# Reshaping a minibinder against an HtaA domain

The surface this binder covered was a patchwork of helix and loops on an HtaA domain-containing protein from Microbacterium. A helical stretch offered aromatic and polar side chains before running into a methionine and a proline. One loop presented histidine, arginine and leucine, and another added alanine, glycine, threonine and tyrosine.

The target sequence: MNPPRFDARADLGFAWSVKDSFLQYIRSMPDGSIRWGEGASVTRDGQFYFPLTSVSRTPAGLDLQFGGEVRFIAHRGLLAVTLGSPLIRVTRDTAILINGIDGARDELCQIDLPAQTHDDDVLMWLDAPANLTAAGSEMFAGTYAVNEVMAPVTIRIPLGQDAPVPAGTTTLADV

The starting 64-residue minibinder: MVKFDPKTKEEWEEYYEFLKLIYPENKPYLIKLIKQKKNDFAINFFRKLIEEMKEAKEIIENNF

Predicted complex (target, then binder):
């Protein structure tokens, strides 16, 4: 039996460190824990990286589905934040980061997409500003306020999208 | 913080006892982050934890 191959390009995905003060906090607590899996990884620069699994065209723009899960725990579970199966819903020059853990659709951040750049067949939005939504603030139990400035988001997808790509396909680059 | 939603007196008492456990275990680490790094999460968490402990105590004493 062959598990699904990760022939999906490693350079397609979404990078985000959440917020430096949050990471510093978790790492400083005696029972603090950061774990990742389900295809998520950590970049050389310490950002969590969520691989792109599909791109779907919507009437208003694009839905970008990612795999992976990152889990932050401290204080005997009093502080527990999980980001999983993130979805980025793009509408023109803005986007919403949505937490998909356990099938949820919690909006976490509003993202202001800068001008696109390209590298070969990869479309990129680099270091896009992200600001916490009300639901995102609730995920942190209000410890960060609504509109809190979060870490910037970097998004890498195939250049050009003419049709939705089924989950598990590696061919996402179509101009 | 994970959001707790206690409903009964017993649930509020359990939550309060949990908060009383968490606060002293973490206070030195919280103070260190606040003093040395001015960590905004630690500042806000510390304030919210104290407020939650006060609220829980008041609810237990006044609503049941």
């Amino acid at each position: 039996m062959n598990p699904p191959r990760f022939d999906a390009r490693a350079d397609l995905g979404f990078a985000w460190s959440v917020k430096d003060s949050f990471l510093q906090y978790i790492r400083s607590m005696p029972d603090g824990s950061i774990r990742w899996g389900e295809g998520a990884s950590v970049t050389r620069d310490g950002q969590f990286y969520f691989p792109l699994t599909s791109v779907s065209r919507t009437p208003a723009g694009l839905d970008l589905q990612f795999g992976g899960e990152v889990r932050f725990i401290a204080h005997r579970g009093l502080l527990a934040v999980t980001l999983g199966s993130p979805l980025i819903r793009v509408t023109r020059d803005t986007a919403i980061l949505i937490n998909g853990i356990d099938g949820a659709r919690d909006e976490l951040c509003q993202i202001d997409l800068p001008a696109q750049t390209h590298d070969d067949d990869v479309l990129m939005w680099l270091d896009a500003p992200a600001n916490l939504t009300a639901a995102g603030s609730e995920m942190f139990a209000g410890t960060y306020a609504v509109n809190e400035v979060m870490a910037p988001v970097t998004i890498r997808i195939p250049l050009g999208q003419d049709a939705p790509v089924p989950a598990g396909t590696t061919t996402l680059a179509d101009v | 913080m994970v959001k707790f939603d206690p409903k009964t007196k017993e649930e509020w008492e359990e939550y309060y006892e949990f908060l009383k456990l968490i606060y002293p275990e973490n206070k030195p680490y919280l103070i260190k982050l606040i003093k040395q790094k001015k960590n905004d999460f630690a500042i806000n968490f510390f304030r919210k934890l104290i407020e939650e402990m006060k609220e829980a105590k008041e609810i237990i004493e006044n609503n049941f």

The binder met this surface mainly through two helices. The first ran from the target's His75 loop past Met29 and Pro30 to Gln24, while the second lay against the target's Tyr25 and the loop around Thr143. A script chose the changes, making each new design from the current lead, the best design up to that point. Every structure and every effect on binding described here was computed, not measured.

## 1. D40N + F41V

Making D40N + F41V at the start of the second helix gave a far poorer predicted binder than the starting design. The binder's Asp40 had hydrogen-bonded to the target's Ser21, close to the like charge of Glu148. Its neighbour Phe41 had nestled among the target's Phe22, Tyr25, Leu79, Thr143 and Tyr144.

The new design could not be placed reliably on the target. Valine was probably too small for that largely aromatic pocket, although the effects of the two changes could not be separated.

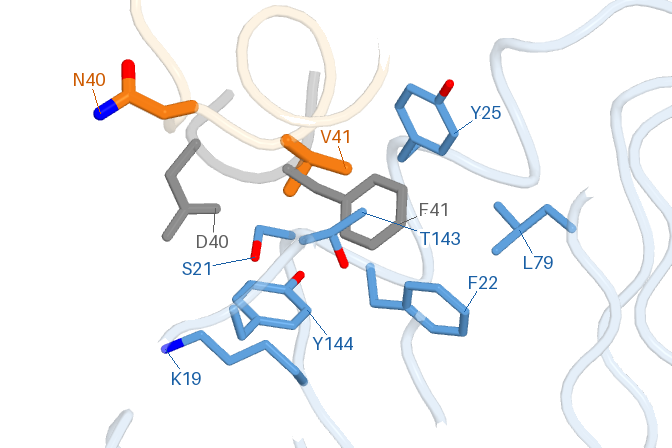
D40N + F41V, with old side chains in gray, new ones in orange and target residues, including Ser21, Phe22, Tyr25 and Tyr144, in blue. Each close-up shows one of several predicted models, with close polar atoms joined by dashes; some don't hold up in repeat predictions, and the text doesn't count them.

## 2. N26Q

With N26Q, in the first helix, predicted affinity fell. The binder's Asn26 had touched the target's Met29 and His75 and formed a hydrogen bond with the histidine. Glutamine kept both interactions with His75 but lost Met29. It carries the same amide on a longer arm, which may have been awkward to accommodate here.

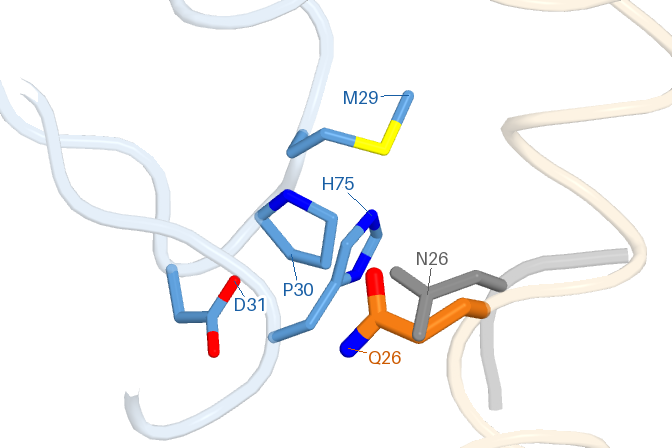
N26Q beside the target's Met29, Pro30, Asp31 and His75.

## 3. N39F + F45T

The design carrying N39F + F45T scored far below the current lead. In the loop between the binder's helices, Asn39 had hydrogen-bonded to the target's Gln24 and the backbone of Ser21. In the second helix, Phe45 had rested against the target's Tyr25 and His75.

No dependable model of the new complex emerged. A phenylalanine side chain cannot make asparagine's hydrogen bonds, and threonine covers much less surface than a ring, so either change could have been responsible.

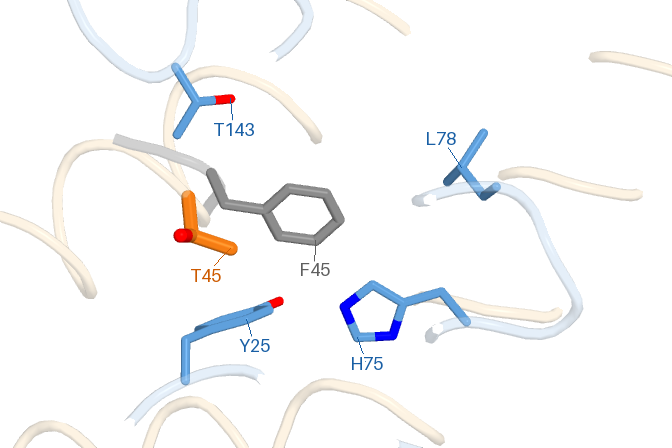
F45T, laid onto the earlier design's pose, near the target's Tyr25, His75, Leu78 and Thr143.

## 4. N26G

N26G left predicted affinity essentially unchanged, and the current lead stayed. Without a side chain, binder position 26 lost its hydrogen bond to the target's His75 and its contact with Met29, and only grazed the histidine. Elsewhere, the binder's Phe41 picked up a contact with the target's Ser21.

Apparently neither lost interaction was essential. That makes glutamine's extra bulk a likelier explanation for the N26Q result than the missing Met29 contact.

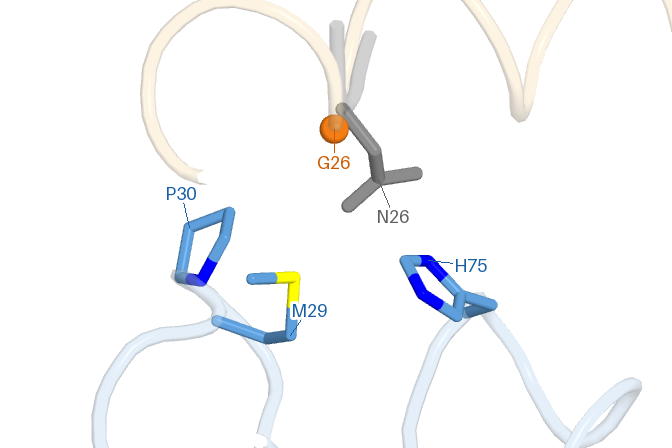
N26G with the target's Met29, Pro30 and His75.

## 5. L33F + F41Q

Predicted affinity fell steeply with L33F + F41Q. The binder's Leu33, in the first helix, had lain along the target's Gln24, Tyr25 and Ser28, and the new design had no convincing bound position to compare. Glutamine at binder position 41 would put a polar amide in largely hydrophobic surroundings, while a ring at 33 might crowd the target's helix. Both are plausible costs.

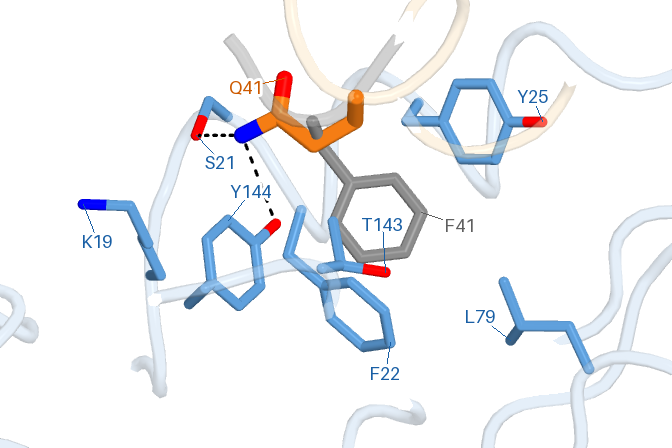
F41Q among the target's Phe22, Tyr25, Leu79, Thr143 and Tyr144.

## 6. E25L

E25L, in the first helix, scored about level with the current lead and was not carried forward. The binder's Glu25 had formed a salt bridge with the target's Arg76, whereas leucine merely brushed it. Salt bridges near solvent often contribute little overall, because water also satisfies both charges well, and that may have been the case here.

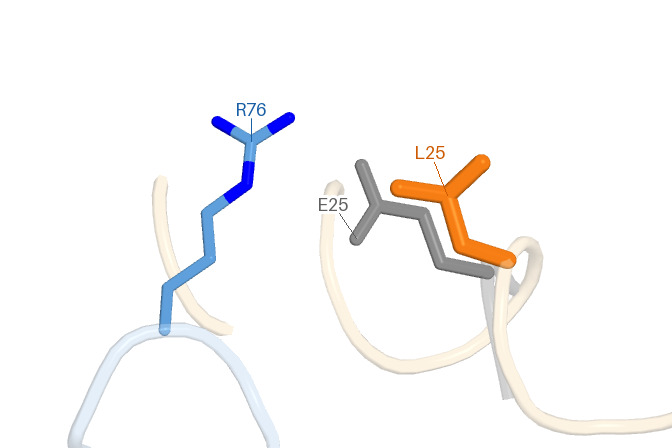
E25L next to the target's Arg76.

## 7. F41I

On its own, F41I produced a much poorer predicted binder. The ring's contacts in the pocket around the target's Phe22, Tyr25 and Tyr144 gave way to a complex too uncertain to interpret.

This time the loss could be assigned to binder position 41. Isoleucine is thoroughly hydrophobic, so greasiness alone was not enough. The pocket seemed to favor the reach and flat face of phenylalanine over a shorter, branched side chain.

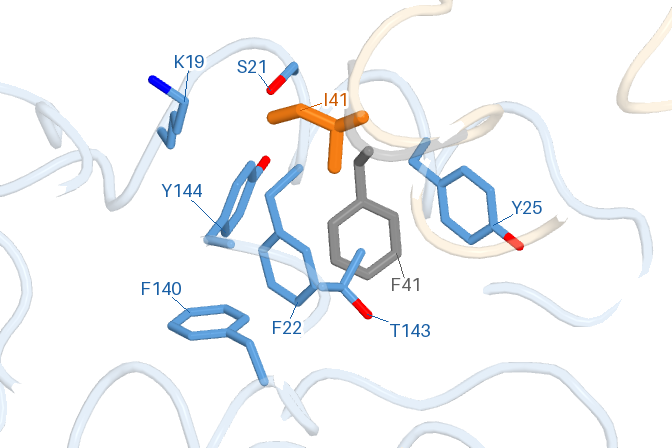
F41I, laid onto the earlier design's pose, with the target's Phe22, Tyr25, Phe140, Thr143 and Tyr144.

## 8. K3M + F41W

K3M + F41W underperformed in silico by a wide margin. Near the binder's N-terminus, Met3 reached the target's Ala141, where lysine had made no lasting contact. Trp41 kept the phenylalanine's partners and added the target's Phe140. The binder's Gln36 gained a hydrogen bond to the target's Gln24, but its Lys37 and Lys48 lost touch with Gln24 and Gly142, respectively.

The contacts alone did not explain so large a drop. The bigger ring may have strained the fit, though a cost from K3M could not be excluded.

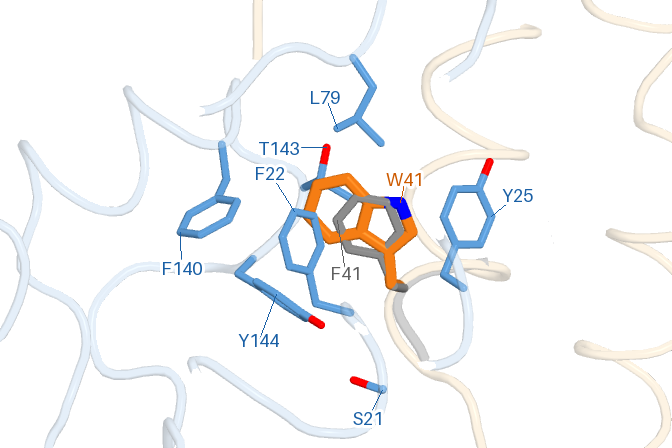
F41W surrounded by the target's Phe22, Tyr25, Leu79, Phe140, Thr143 and Tyr144.

## 9. L33K + F45L

Changing both helices with L33K + F45L lowered predicted affinity. Where the binder's Leu33 had covered the target's Gln24, Tyr25 and Ser28, lysine just skimmed Ser28. Leucine at binder position 45 still met the target's Tyr25 but traded His75 for Thr143.

The binder also lost its links from Lys37 and Asn39 to the target's Gln24, and from Lys48 to Gly142. Together, the changes appeared to loosen its hold on the target's helix.

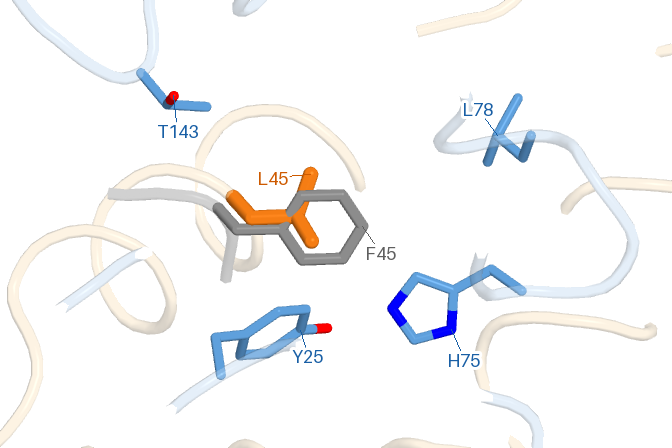
F45L near the target's Tyr25, His75, Leu78 and Thr143.

## 10. L21Y + F41I

L21Y + F41I scored far below the current lead. The binder's Leu21, in the first helix, had leaned against the target's Arg76, but what tyrosine did there was unclear because the modelled placement was unreliable. F41I had already caused a large fall alone and was probably sufficient again. L21Y did not rescue it.

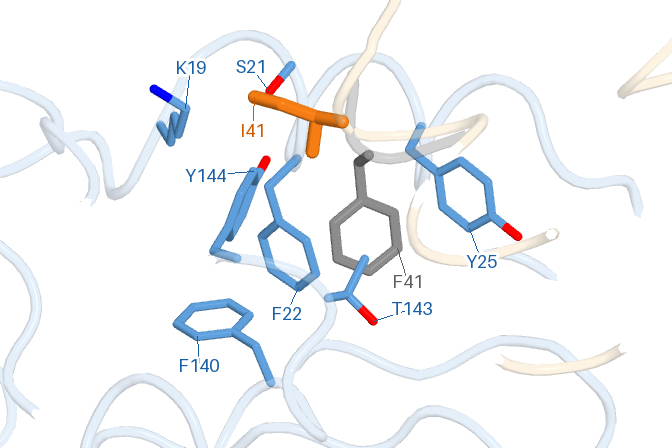
F41I, overlaid on the earlier design's pose, beside the target's Ser21, Phe22, Tyr25 and Tyr144.

## 11. Y29M

The first-helix change Y29M made a poorer predicted binder. The binder's Tyr29 had lain against the target's Met29 and Pro30, while its replacement made only glancing contact with the target's Ser28 and Met29. Nearby, the binder's Leu33 lost Gln24 and Ser28, and its Lys37 lost Gln24, although Phe45 gained the target's Thr143.

Aromatic rings often stack well against proline, and a flexible methionine probably could not supply the same broad face.

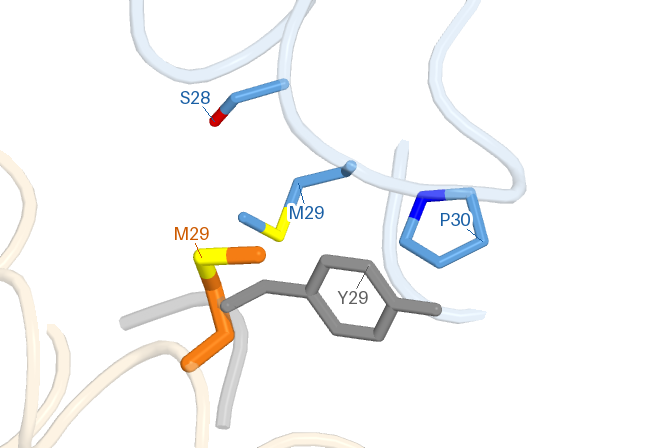
Y29M facing the target's Ser28, Met29 and Pro30.

## 12. F18Y + L30M

With F18Y + L30M, both in the first helix, predicted affinity rose, and this design became the current lead. The binder's Tyr18 preserved the phenylalanine's contacts with the target's Arg76 and Leu78 and added hydrogen bonds to the backbone of His75, Arg76 and Leu78. The binder's Met30 kept leucine's contact with the target's Tyr25 and also reached Met29. The contact between the binder's Lys48 and the target's Gly142 was lost.

Tyrosine's hydroxyl plausibly anchored the ring to the loop, while the longer methionine may have filled spare room. Neither change was tried alone, so the gain belonged to the pair.

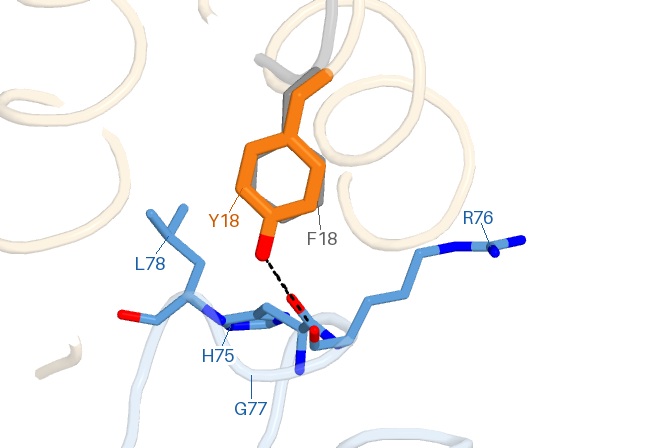
F18Y alongside the target's His75, Arg76, Gly77 and Leu78.

## 13. I22F + K48W

Added to the new lead, I22F + K48W underperformed it in silico. In the binder's first helix, Phe22 retained isoleucine's contacts with the target's His75 and Arg76 and added Leu78. In the second, Trp48 touched the target's Leu78 and Ala141 but gave up lysine's hydrogen bond to the Ala141 backbone.

The binder's Leu19 also reached Leu78. However, its Tyr18 lost the hydrogen bond to the His75 backbone, and its Leu21 and Glu25 both let go of Arg76. The added bulk may have disturbed the existing fit along this target loop.

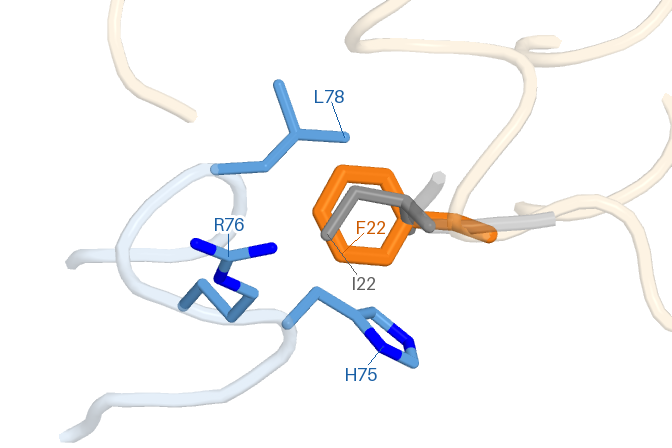
I22F with the target's His75, Arg76 and Leu78.

## 14. K37E

K37E, a charge reversal at the end of the first helix, scored above the current lead and replaced it, joining F18Y + L30M. The binder's Glu37 touched the target's Gln24 just as lysine had, and its Lys48 regained contact with the target's Gly142.

These small differences did not clearly explain the gain. A more favorable local charge balance was possible, but no new salt bridge to the target appeared.

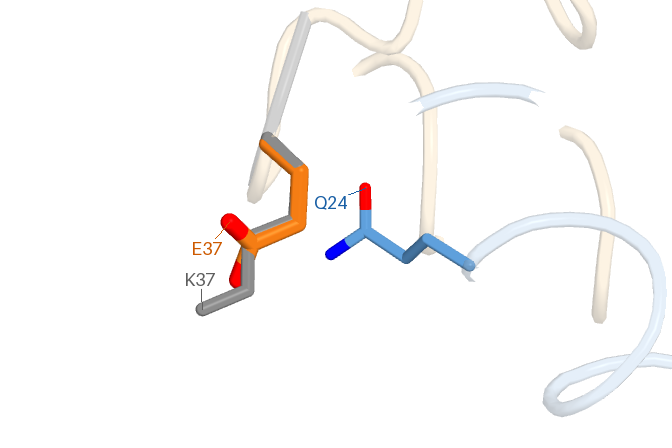
K37E beside the target's Gln24.

## 15. E51K + I60V

Predicted affinity fell after E51K + I60V, both in the second helix. Neither position made sustained contact with the target before or after. Elsewhere, the binder's Tyr15 gained the target's Leu78, and its Lys48 lost Gly142. The cause was not evident at the interface, and may have lain in the binder's own charge balance or internal packing.

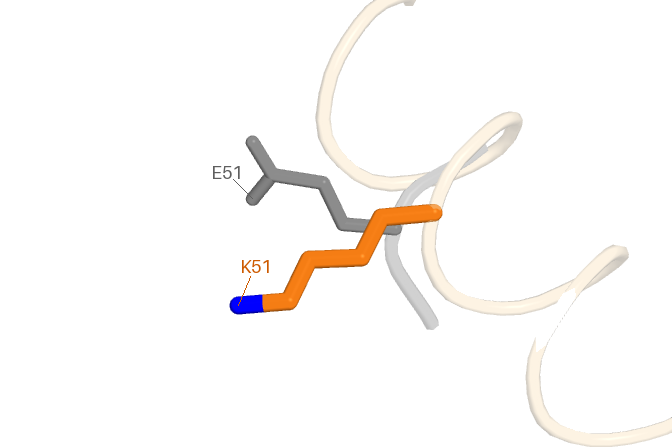
E51K on the binder, with no target residue close enough to be drawn.

## 16. Y29Q

Y29Q was a poorer predicted binder than the current lead. In place of tyrosine's packing against the target's Met29 and Pro30, glutamine only brushed those residues and Ser28. The binder's Asn26 gained a contact with the target's Met29. A polar replacement had now fallen short just as a hydrophobic one had, pointing to the ring as the useful feature.

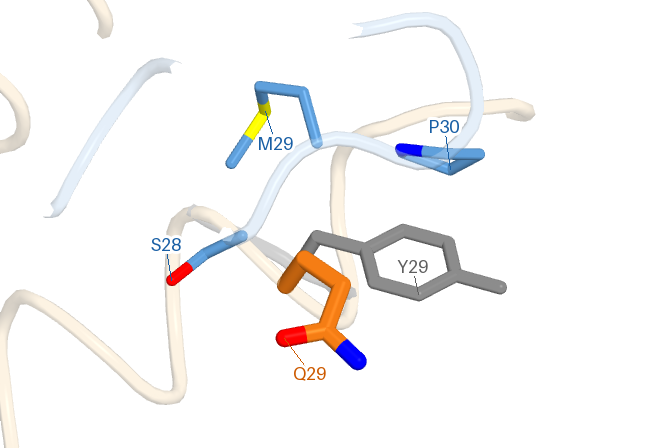
Y29Q near the target's Ser28, Met29 and Pro30.

## 17. Y29E + R47K

Y29E + R47K sent predicted affinity sharply down. Glutamate at binder position 29 kept contact with the target's Pro30 but lost Met29. Position 47, in the binder's second helix, had no persistent target partner as either arginine or lysine.

Removing the ring and setting a charge against a nonpolar patch seemed the likelier cause, although R47K could have contributed.

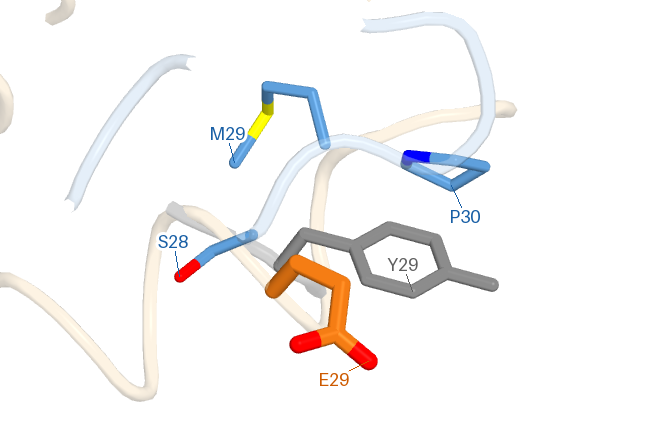
Y29E opposite the target's Ser28, Met29 and Pro30.

## The final design

The best design overall was design 14, carrying F18Y + L30M + K37E. It was a far better predicted binder than the starting design, and its interface was modelled with confidence.

Its sequence: MVKFDPKTKEEWEEYYEYLKLIYPENKPYMIKLIKQEKNDFAINFFRKLIEEMKEAKEIIENNF

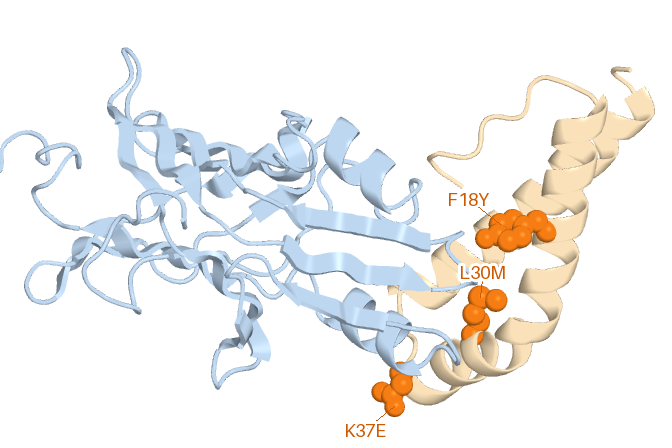
The whole final complex, with the target in pale blue, the binder in pale orange and the side chains that differ from the start as orange spheres.

## What this target wants from a binder

Above all, the predictions favored phenylalanine at binder position 41, seated among the target's Phe22, Tyr25, Leu79, Thr143 and Tyr144. Every design that replaced it scored far lower, whether the substitute was smaller, larger or polar, though only isoleucine was tested alone. They also favored tyrosine at binder position 29, against the target's Met29 and Pro30, over flexible or charged alternatives.

Predicted affinity rose with the pairing of tyrosine at 18, hydrogen-bonded to the backbone of the target's His75 loop, and methionine at 30, reaching the target's Tyr25 and Met29. Glutamate was preferred to lysine at 37, for uncertain reasons. The binder's hydrophobic Leu33, hydrogen-bonding Asn39 and aromatic Phe45 looked worth keeping, on the evidence of paired changes only.

Binder position 25 tolerated losing its salt bridge, and position 26 accepted glycine but did less well with glutamine. The predictions argued against giving up the rings at 29 and 41, adding bulk at 22 and 48 together, or assuming that positions away from the interface can be changed at no cost.